# Shaping a minibinder for a STAS/SEC14 domain protein

The target is a STAS/SEC14 domain-containing protein from Flammeovirgaceae, and the sequence here may be a single domain of it. Its binding site spans helices, strands and loops, mixing aromatic and aliphatic side chains with polar and charged groups.

Target sequence: MFDFYKSANISIQFYEENSLLRANWFPESEEMTEEVLKKELLYWANGIKQFLPTRLLVDSRQFIFTISPSMQIWMAENIYPFYTKNEVKKQAFLVSHDFIARISIMQGVQEVGSIITESQYFVLEKEAFSWLLKEVNHTS

Starting binder, 65 residues: MEELTEAQKELRKALLEKYAREEKELIEEKRAAGESEEEIEEIIELLAHMSILFYQGVENKVKKQ

This is the structural model for those sequences.
């Protein structure tokens, strides 16, 4: 395990044995501006470029920031190209139990496919790791 | 923990309405800037795929209320 980056808002580690880049959001992230969020996400993208992980794990259970539509477009233009260019295969998010219950009610069955990379949400870290470590199923 | 307090319901409603307003404004800005209807549709589809990120932040913020 290699500690790549840490700020007041996020920490990022690379796990060479699993080709896995992990982000852990801290509750202090609630106080970020979008400008600070962009800087944190550029460190994440640089970690992807530097370590070429095939797997991503984002622990967002303490992420309280509400991402605007314009910020989502910025991410699609500035962050997600690093996923495709560096051939990231799978991304797991750790989320709260309350989030999963709420999203199922609002949107029906959770969609697992992605245009950019295969992504899935988990409450339990062990289930996220089990899914991430399965053989990559690339059917594009 | 399925039931929200009235304060939590009001915060959630306000956040959803703000996001909807911001999305409408973004689309209007893109159209006024001369983006084609095809480009606008791609943006709408992208935002639909990424709406999970917004809802994640909303639910965490509402629960903190």
């Amino acid at each position: 395990m290699f500690d790549f980056y840490k700020s007041a808002n996020i920490s990022i580690q690379f796990y060479e044995e699993n080709s896995l880049l992990r982000a852990n959001w801290f509750p202090e992230s609630e106080e970020m501006t979008e400008e600070v969020l962009k800087k944190e996400l550029l460190y994440w993208a640089n970690g992807i470029k530097q370590f070429l992980p095939t797997r991503l794990l984002v622990d967002s259970r303490q992420f309280i920031f509400t991402i605007s539509p314009s910020m989502q477009i910025w991410m699609a233009e500035n962050i997600y190209p690093f996923y495709t260019k560096n051939e990231v295969k799978k991304q797991a998010f750790l989320v709260s139990h309350d989030f999963i219950a709420r999203i199922s009610i609002m949107q029906g069955v959770q969609e697992v496919g992605s245009i950019i990379t295969e992504s899935q949400y988990f409450v339990l870290e062990k289930e996220a790791f089990s899914w991430l470590l399965k053989e990559v199923n690339h059917t594009s | 923990m399925e039931e929200l307090t009235e304060a939590q319901k009001e915060l959630r409603k306000a956040l959803l309405e703000k996001y909807a307003r911001e999305e409408k404004e973004l689309i209007e800005e893109k159209r006024a800037a001369g983006e084609s209807e095809e480009e606008i549709e791609e943006i709408i589809e992208l935002l639909a795929h990424m709406s999970i990120l917004f809802y994640q932040g909303v639910e965490n913020k509402v629960k903190k209320q």

All structures and binding effects here are computed predictions rather than measurements. Every mutation is in the binder, and each variant is made from and compared with the working design, the best one so far.

## The loop before helix 3

What happens with Ser51→Pro, at a loop serine that only grazes the target's Gln72?

Result: Predicted affinity increases, and this variant becomes the working design. Pro51 rests against target Gln72, which also gains a hydrogen bond from the backbone of binder Leu46, although binder Met50 loses its packing on target Gln72 and Tyr80. Proline restricts the backbone, so it may hold the loop in a shape that suits the site.

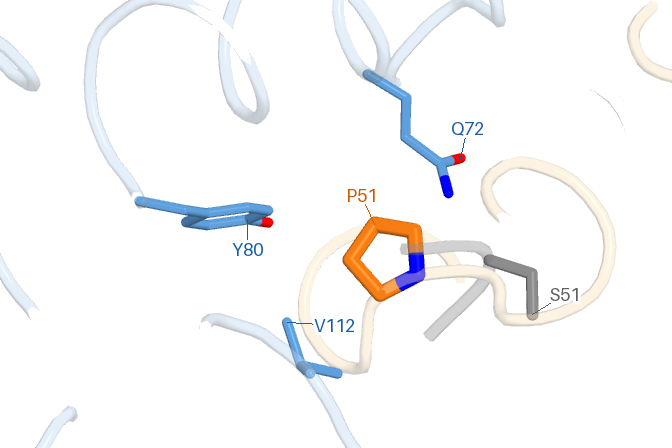
Ser51→Pro with the old binder laid onto the new pose, showing the old side chain in gray, the new in orange, and target Gln72, Tyr80 and Val112 in blue. Only one of the repeated predictions is pictured each time, with dashes for its possible hydrogen bonds; the text follows the consensus of the predictions, so the two can differ.

Binder His49 hydrogen-bonds to target Gln110 and, through its backbone, to target Gln72. What does His49→Asn do?

Result: Predicted affinity is about the same, and His49 stays. Asparagine keeps the backbone bond but loses the one to Gln110, suggesting that the latter contributes little.

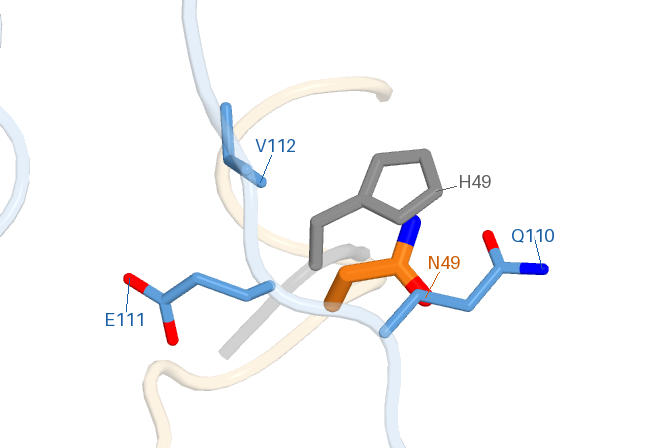
His49→Asn beside target Gln110, Glu111 and Val112.

## The chain ends and helix 1

Binder Lys64 lies against target Glu30 and forms a salt bridge with it. How does Lys64→Asp fare?

Result: This variant is expected to be a weaker binder and is set aside. Aspartate puts a negative charge close to Glu30, probably turning an attraction into a repulsion.

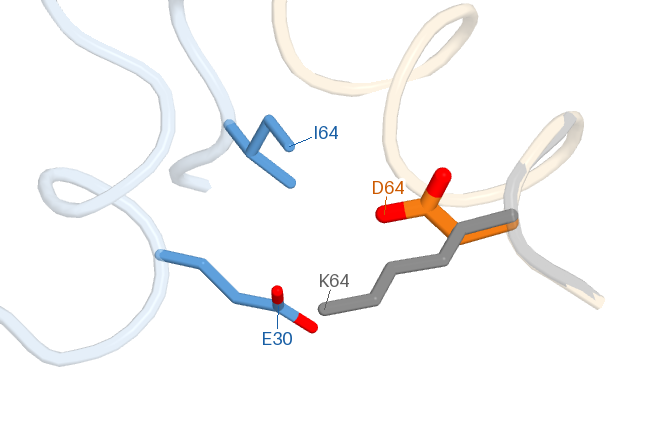
Lys64→Asp with target Glu30 and Ile64.

Near the binder's N-terminus, Leu4 contacts target Arg102, while Glu23 in helix 1 contacts target Pro69. What follows from Leu4→Glu together with Glu23→Ser?

Result: Predicted affinity increases, and both mutations enter the working design. Glu4 keeps the contact with Arg102 and adds a salt bridge, while Ser23 still meets Pro69. Binder Glu2 also stops crowding the like-charged target Asp98, though it loses a backbone bond to Arg102. Better charge matching is a plausible reason, but neither mutation is tested alone.

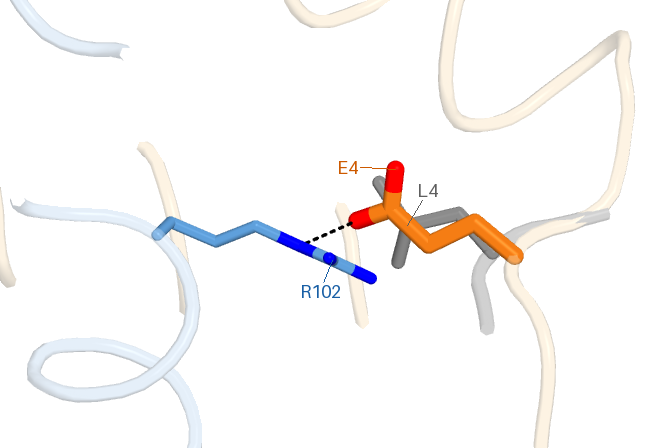
Leu4→Glu next to target Arg102.

## Helix 3 and its surroundings

Binder Tyr55 sits against target Phe99 and Met106. Binder Asn60 hydrogen-bonds to the backbone of target Arg61 and Phe63, and touches Phe63 and Ile64. What is the effect of Tyr55→Phe with Asn60→Tyr?

Result: Predicted affinity decreases sharply, and the pair is dropped. The binder can no longer be placed reliably, so its new contacts are unknown. A bulky tyrosine may be unable to reproduce asparagine's close backbone bonds, but this variant alone cannot separate the two mutations.

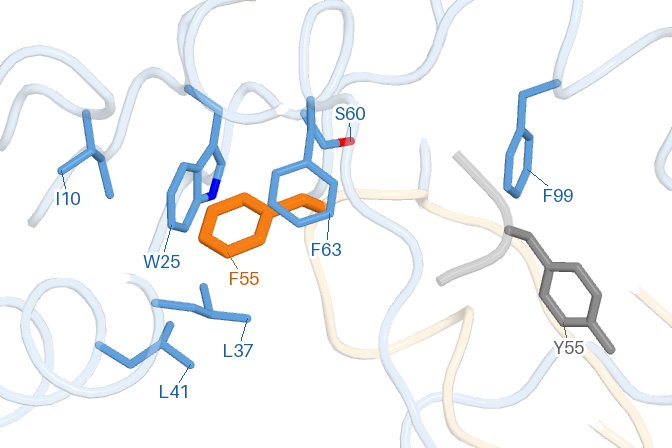
Tyr55→Phe laid onto the earlier design's pose, with target residues including Trp25, Phe63 and Phe99.

Binder Ile52 nestles among target Phe93, Phe99 and Tyr121, with a backbone hydrogen bond to target Glu111. What does Ile52→Trp bring?

Result: A weaker binder is expected, so isoleucine remains. Tryptophan reaches the same aromatic residues, but the backbone bond disappears, as does the packing of binder Lys63 on target Asp98. The larger ring may nudge helix 3 out of its preferred seat.

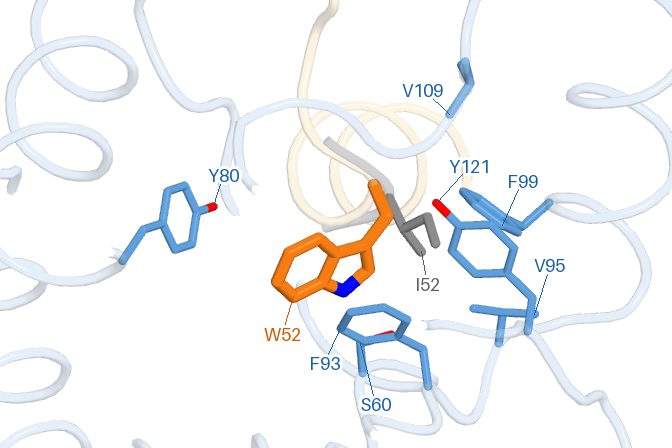
Ile52→Trp among target Phe93, Val95, Phe99 and Tyr121.

Binder Val58 makes only glancing contact with target Thr66. How does the design respond to Val58→Asp?

Result: There is a large decrease in predicted affinity, and Val58 is kept. No dependable bound arrangement emerges, and valine's slight contact does not explain the loss. Aspartate may destabilize the helix or bring charge into a poorly hydrated spot.

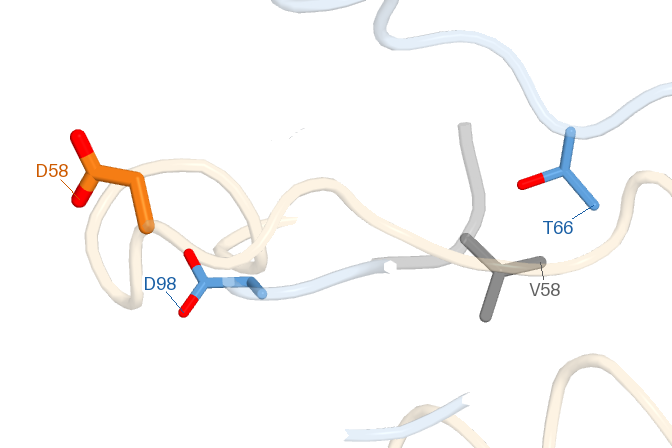
Val58→Asp laid onto the earlier design's pose, with target Thr66 and Asp98.

Binder Tyr19 leans on target Ser68 and Pro69. Binder Gln56 contacts target Ser60, Arg61 and Phe99, and hydrogen-bonds to both the backbone and side chain of target Ser96. What comes of Tyr19→Arg plus Gln56→Leu?

Result: The variant is expected to be a much weaker binder and is discarded. Its position on the target is uncertain. Leucine cannot make glutamine's side-chain hydrogen bonds, and arginine replaces an aromatic surface with a flexible charge, so either could be responsible.

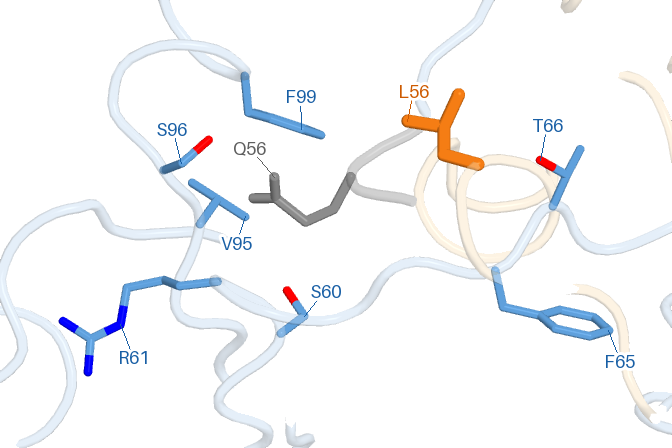
Gln56→Leu laid onto the earlier design's pose, near target Ser60, Arg61, Ser96 and Phe99.

## Around target Gln72, Phe99 and Arg102

Binder Pro51 rests on target Gln72, just ahead of helix 3. What does Pro51→Arg change?

Result: Predicted affinity decreases greatly, and proline stays. Arginine only brushes Gln72. Some contacts appear elsewhere, but binder Ile52 and Leu53 lose their packing on target Phe93 and Phe63, respectively. Since proline outperforms both serine and arginine, its rigidity may help position the helix that follows.

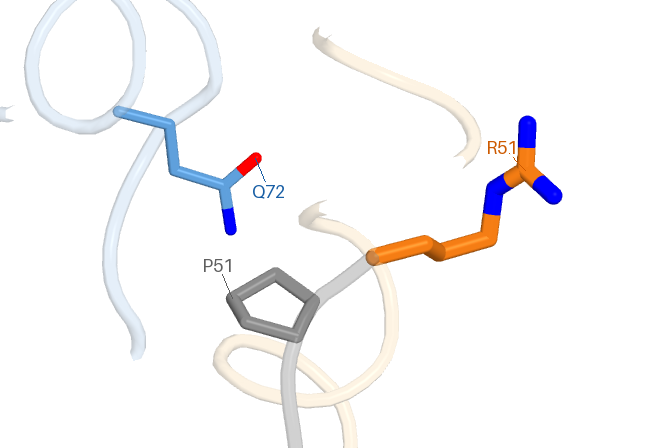
Pro51→Arg beside target Gln72, with the old binder laid onto the new pose.

Binder Glu4 forms a salt bridge with target Arg102, and binder Tyr55 touches target Phe99 and Met106. How do Glu4→Lys and Tyr55→His perform together?

Result: A far weaker binder is predicted, and neither mutation is kept. The binder shifts, leaving both new residues without a consistent target contact. Lysine may be repelled by Arg102, and histidine offers less hydrophobic surface than tyrosine, but their shares of the loss are unknown.

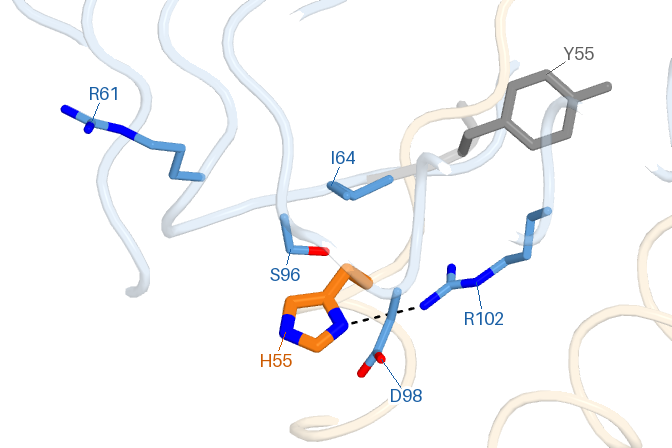
Tyr55→His with the old binder laid onto the new pose, showing target Arg61, Asp98 and Arg102.

With binder Tyr55 still against target Phe99 and Met106, what does Tyr55→Arg do?

Result: Predicted affinity hardly moves, and the working design stands. Arginine keeps the Phe99 contact but loses Met106, while binder Tyr19 and Met50 gain contact with target Ile67. Arginine's long chain and flat charged tip can both lie against aromatic rings, which may let it substitute here.

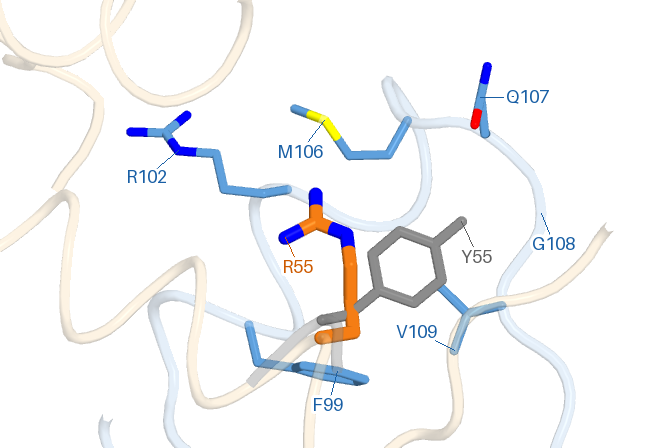
Tyr55→Arg with target Phe99, Arg102 and Met106.

Binder Gln56 fits against target Ser60, Arg61 and Phe99 while hydrogen-bonding to target Ser96. What happens with Gln56→Tyr?

Result: Predicted affinity decreases steeply, so glutamine is retained. The prediction gives no trustworthy placement for this variant. A rigid ring probably cannot match glutamine's fit and paired hydrogen bonds, a reading consistent with the earlier variant containing Leu56.

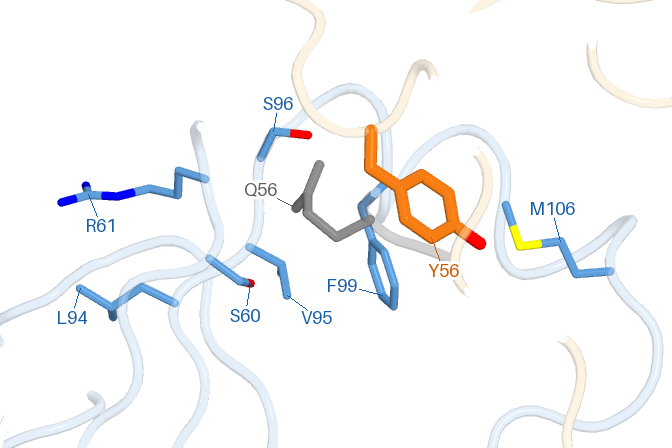
Gln56→Tyr laid onto the earlier design's pose, near target Ser60, Arg61, Ser96 and Phe99.

## Helix 1, helix 3 and the loop

In binder helix 1, Glu22 contacts target Pro69 and Lys30 skims target Ile73. What is the effect of Glu22→Asp with Lys30→Ala?

Result: Expected binding is essentially unchanged, and the pair is not adopted. Asp22 still reaches Pro69, whereas Ala30 has no lasting contact. Neither longer side chain seems essential, unless their effects cancel.

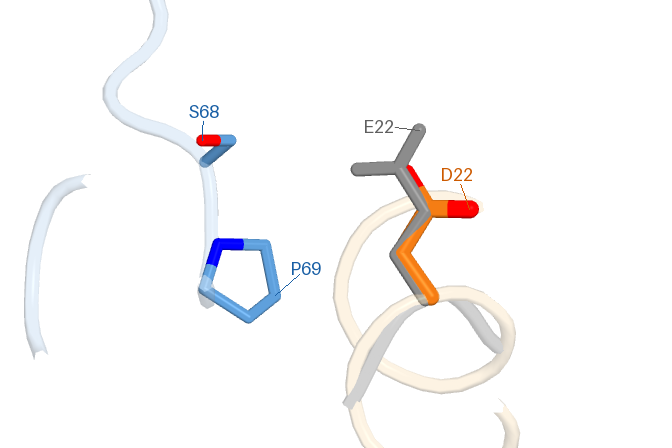
Glu22→Asp beside target Ser68 and Pro69.

What does Tyr55→Phe do by itself, removing the hydroxyl from the ring that meets target Phe99 and Met106?

Result: Predicted affinity holds about level, and tyrosine stays. Phenylalanine keeps both contacts and adds target Val109, so the hydroxyl appears dispensable. This points to Asn60→Tyr as the likely cause of the large loss when the two were combined.

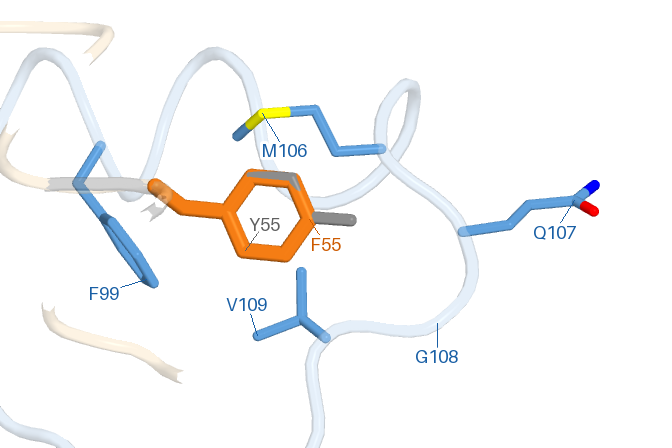
Tyr55→Phe with target Phe99, Met106 and Val109.

In the current working design, binder His49 retains its backbone bond to target Gln72 but no longer bonds to target Gln110. How does His49→Asn fare in this setting?

Result: Again predicted affinity is similar, and histidine remains. Asn49 only just reaches Gln72, without the backbone bond, which suggests that the interface depends little on this residue's contacts.

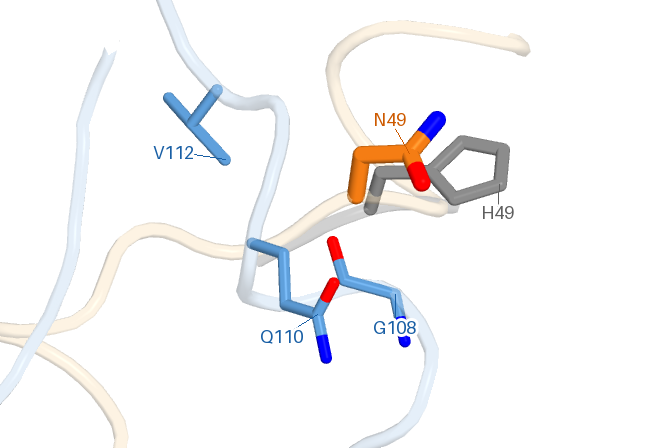
His49→Asn near target Gly108, Gln110 and Val112.

Binder Glu22 touches target Pro69, and binder Lys64 pairs with target Glu30. What follows from Glu22→Asn and Lys64→Leu?

Result: This variant is expected to be a much weaker binder and is rejected. Its docking is too uncertain to assign contacts. Leucine cannot form the salt bridge, echoing the loss with Asp64, but removing the charge at binder position 22 may also matter.

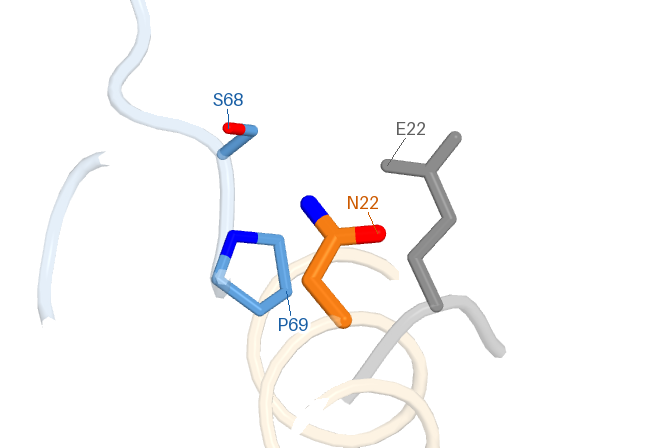
Glu22→Asn laid onto the earlier design's pose, with target Ser68 and Pro69.

In the binder's loop, Met50 lightly brushes target Gln72, Gly108 and Gln110. What does Met50→Pro do?

Result: Predicted affinity increases, and the mutation joins the working design. Pro50 makes only faint contact with target Gln72 and Gln107, and binder Lys63 loses its packing on target Asp98, so contacts do not explain the gain. Adjacent prolines may further stiffen the loop in a useful shape.

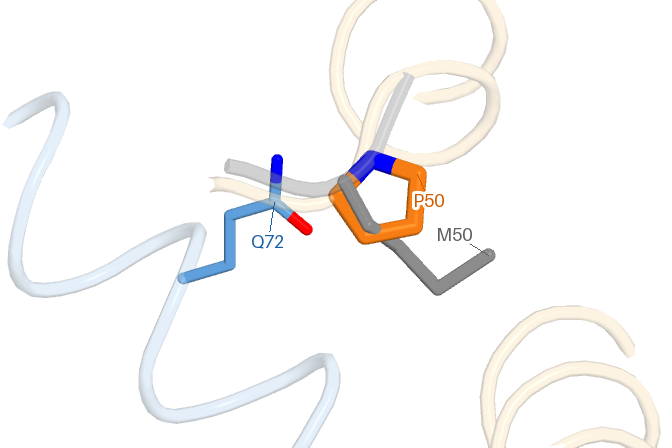
Met50→Pro beside target Gln72.

## The whole interface

The best design carries Leu4→Glu, Glu23→Ser, Met50→Pro and Ser51→Pro. It is expected to be a much stronger binder than the starting design, and its interface is predicted with confidence.

Final binder: MEEETEAQKELRKALLEKYARESKELIEEKRAAGESEEEIEEIIELLAHPPILFYQGVENKVKKQ

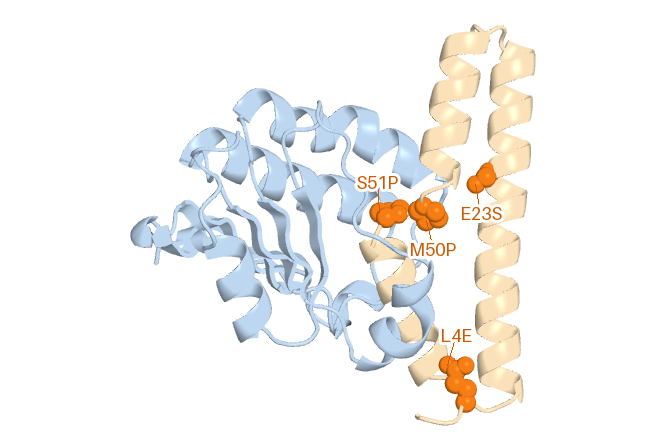
The final complex, with the target pale blue, the binder pale orange and side chains that differ from the start as orange spheres.

The predictions favor a binder whose helix 3 combines hydrophobic packing with precise polar contacts. Ile52 suits the target's Phe93, Phe99 and Tyr121, while binder Leu53 and Phe54 cover target Phe63, Thr66 and Ile67. Amide side chains at binder positions 56 and 60 bond to target Ser96 and the backbone of Arg61 and Phe63. Binder position 55 is more forgiving, accepting tyrosine, phenylalanine or arginine against Phe99.

Around this core, the predictions favor prolines at binder positions 50 and 51, a positive residue at 64 facing target Glu30, and probably a negative one at 4 facing target Arg102. Binder Tyr19, Leu26, Leu46 and Leu47 supply packing around target Pro69 and Ile73, though none is tested alone. The changes to avoid, by the same predictions, are tryptophan at 52, tyrosine at 56 and probably 60, arginine at 51, and aspartate at 58 or 64.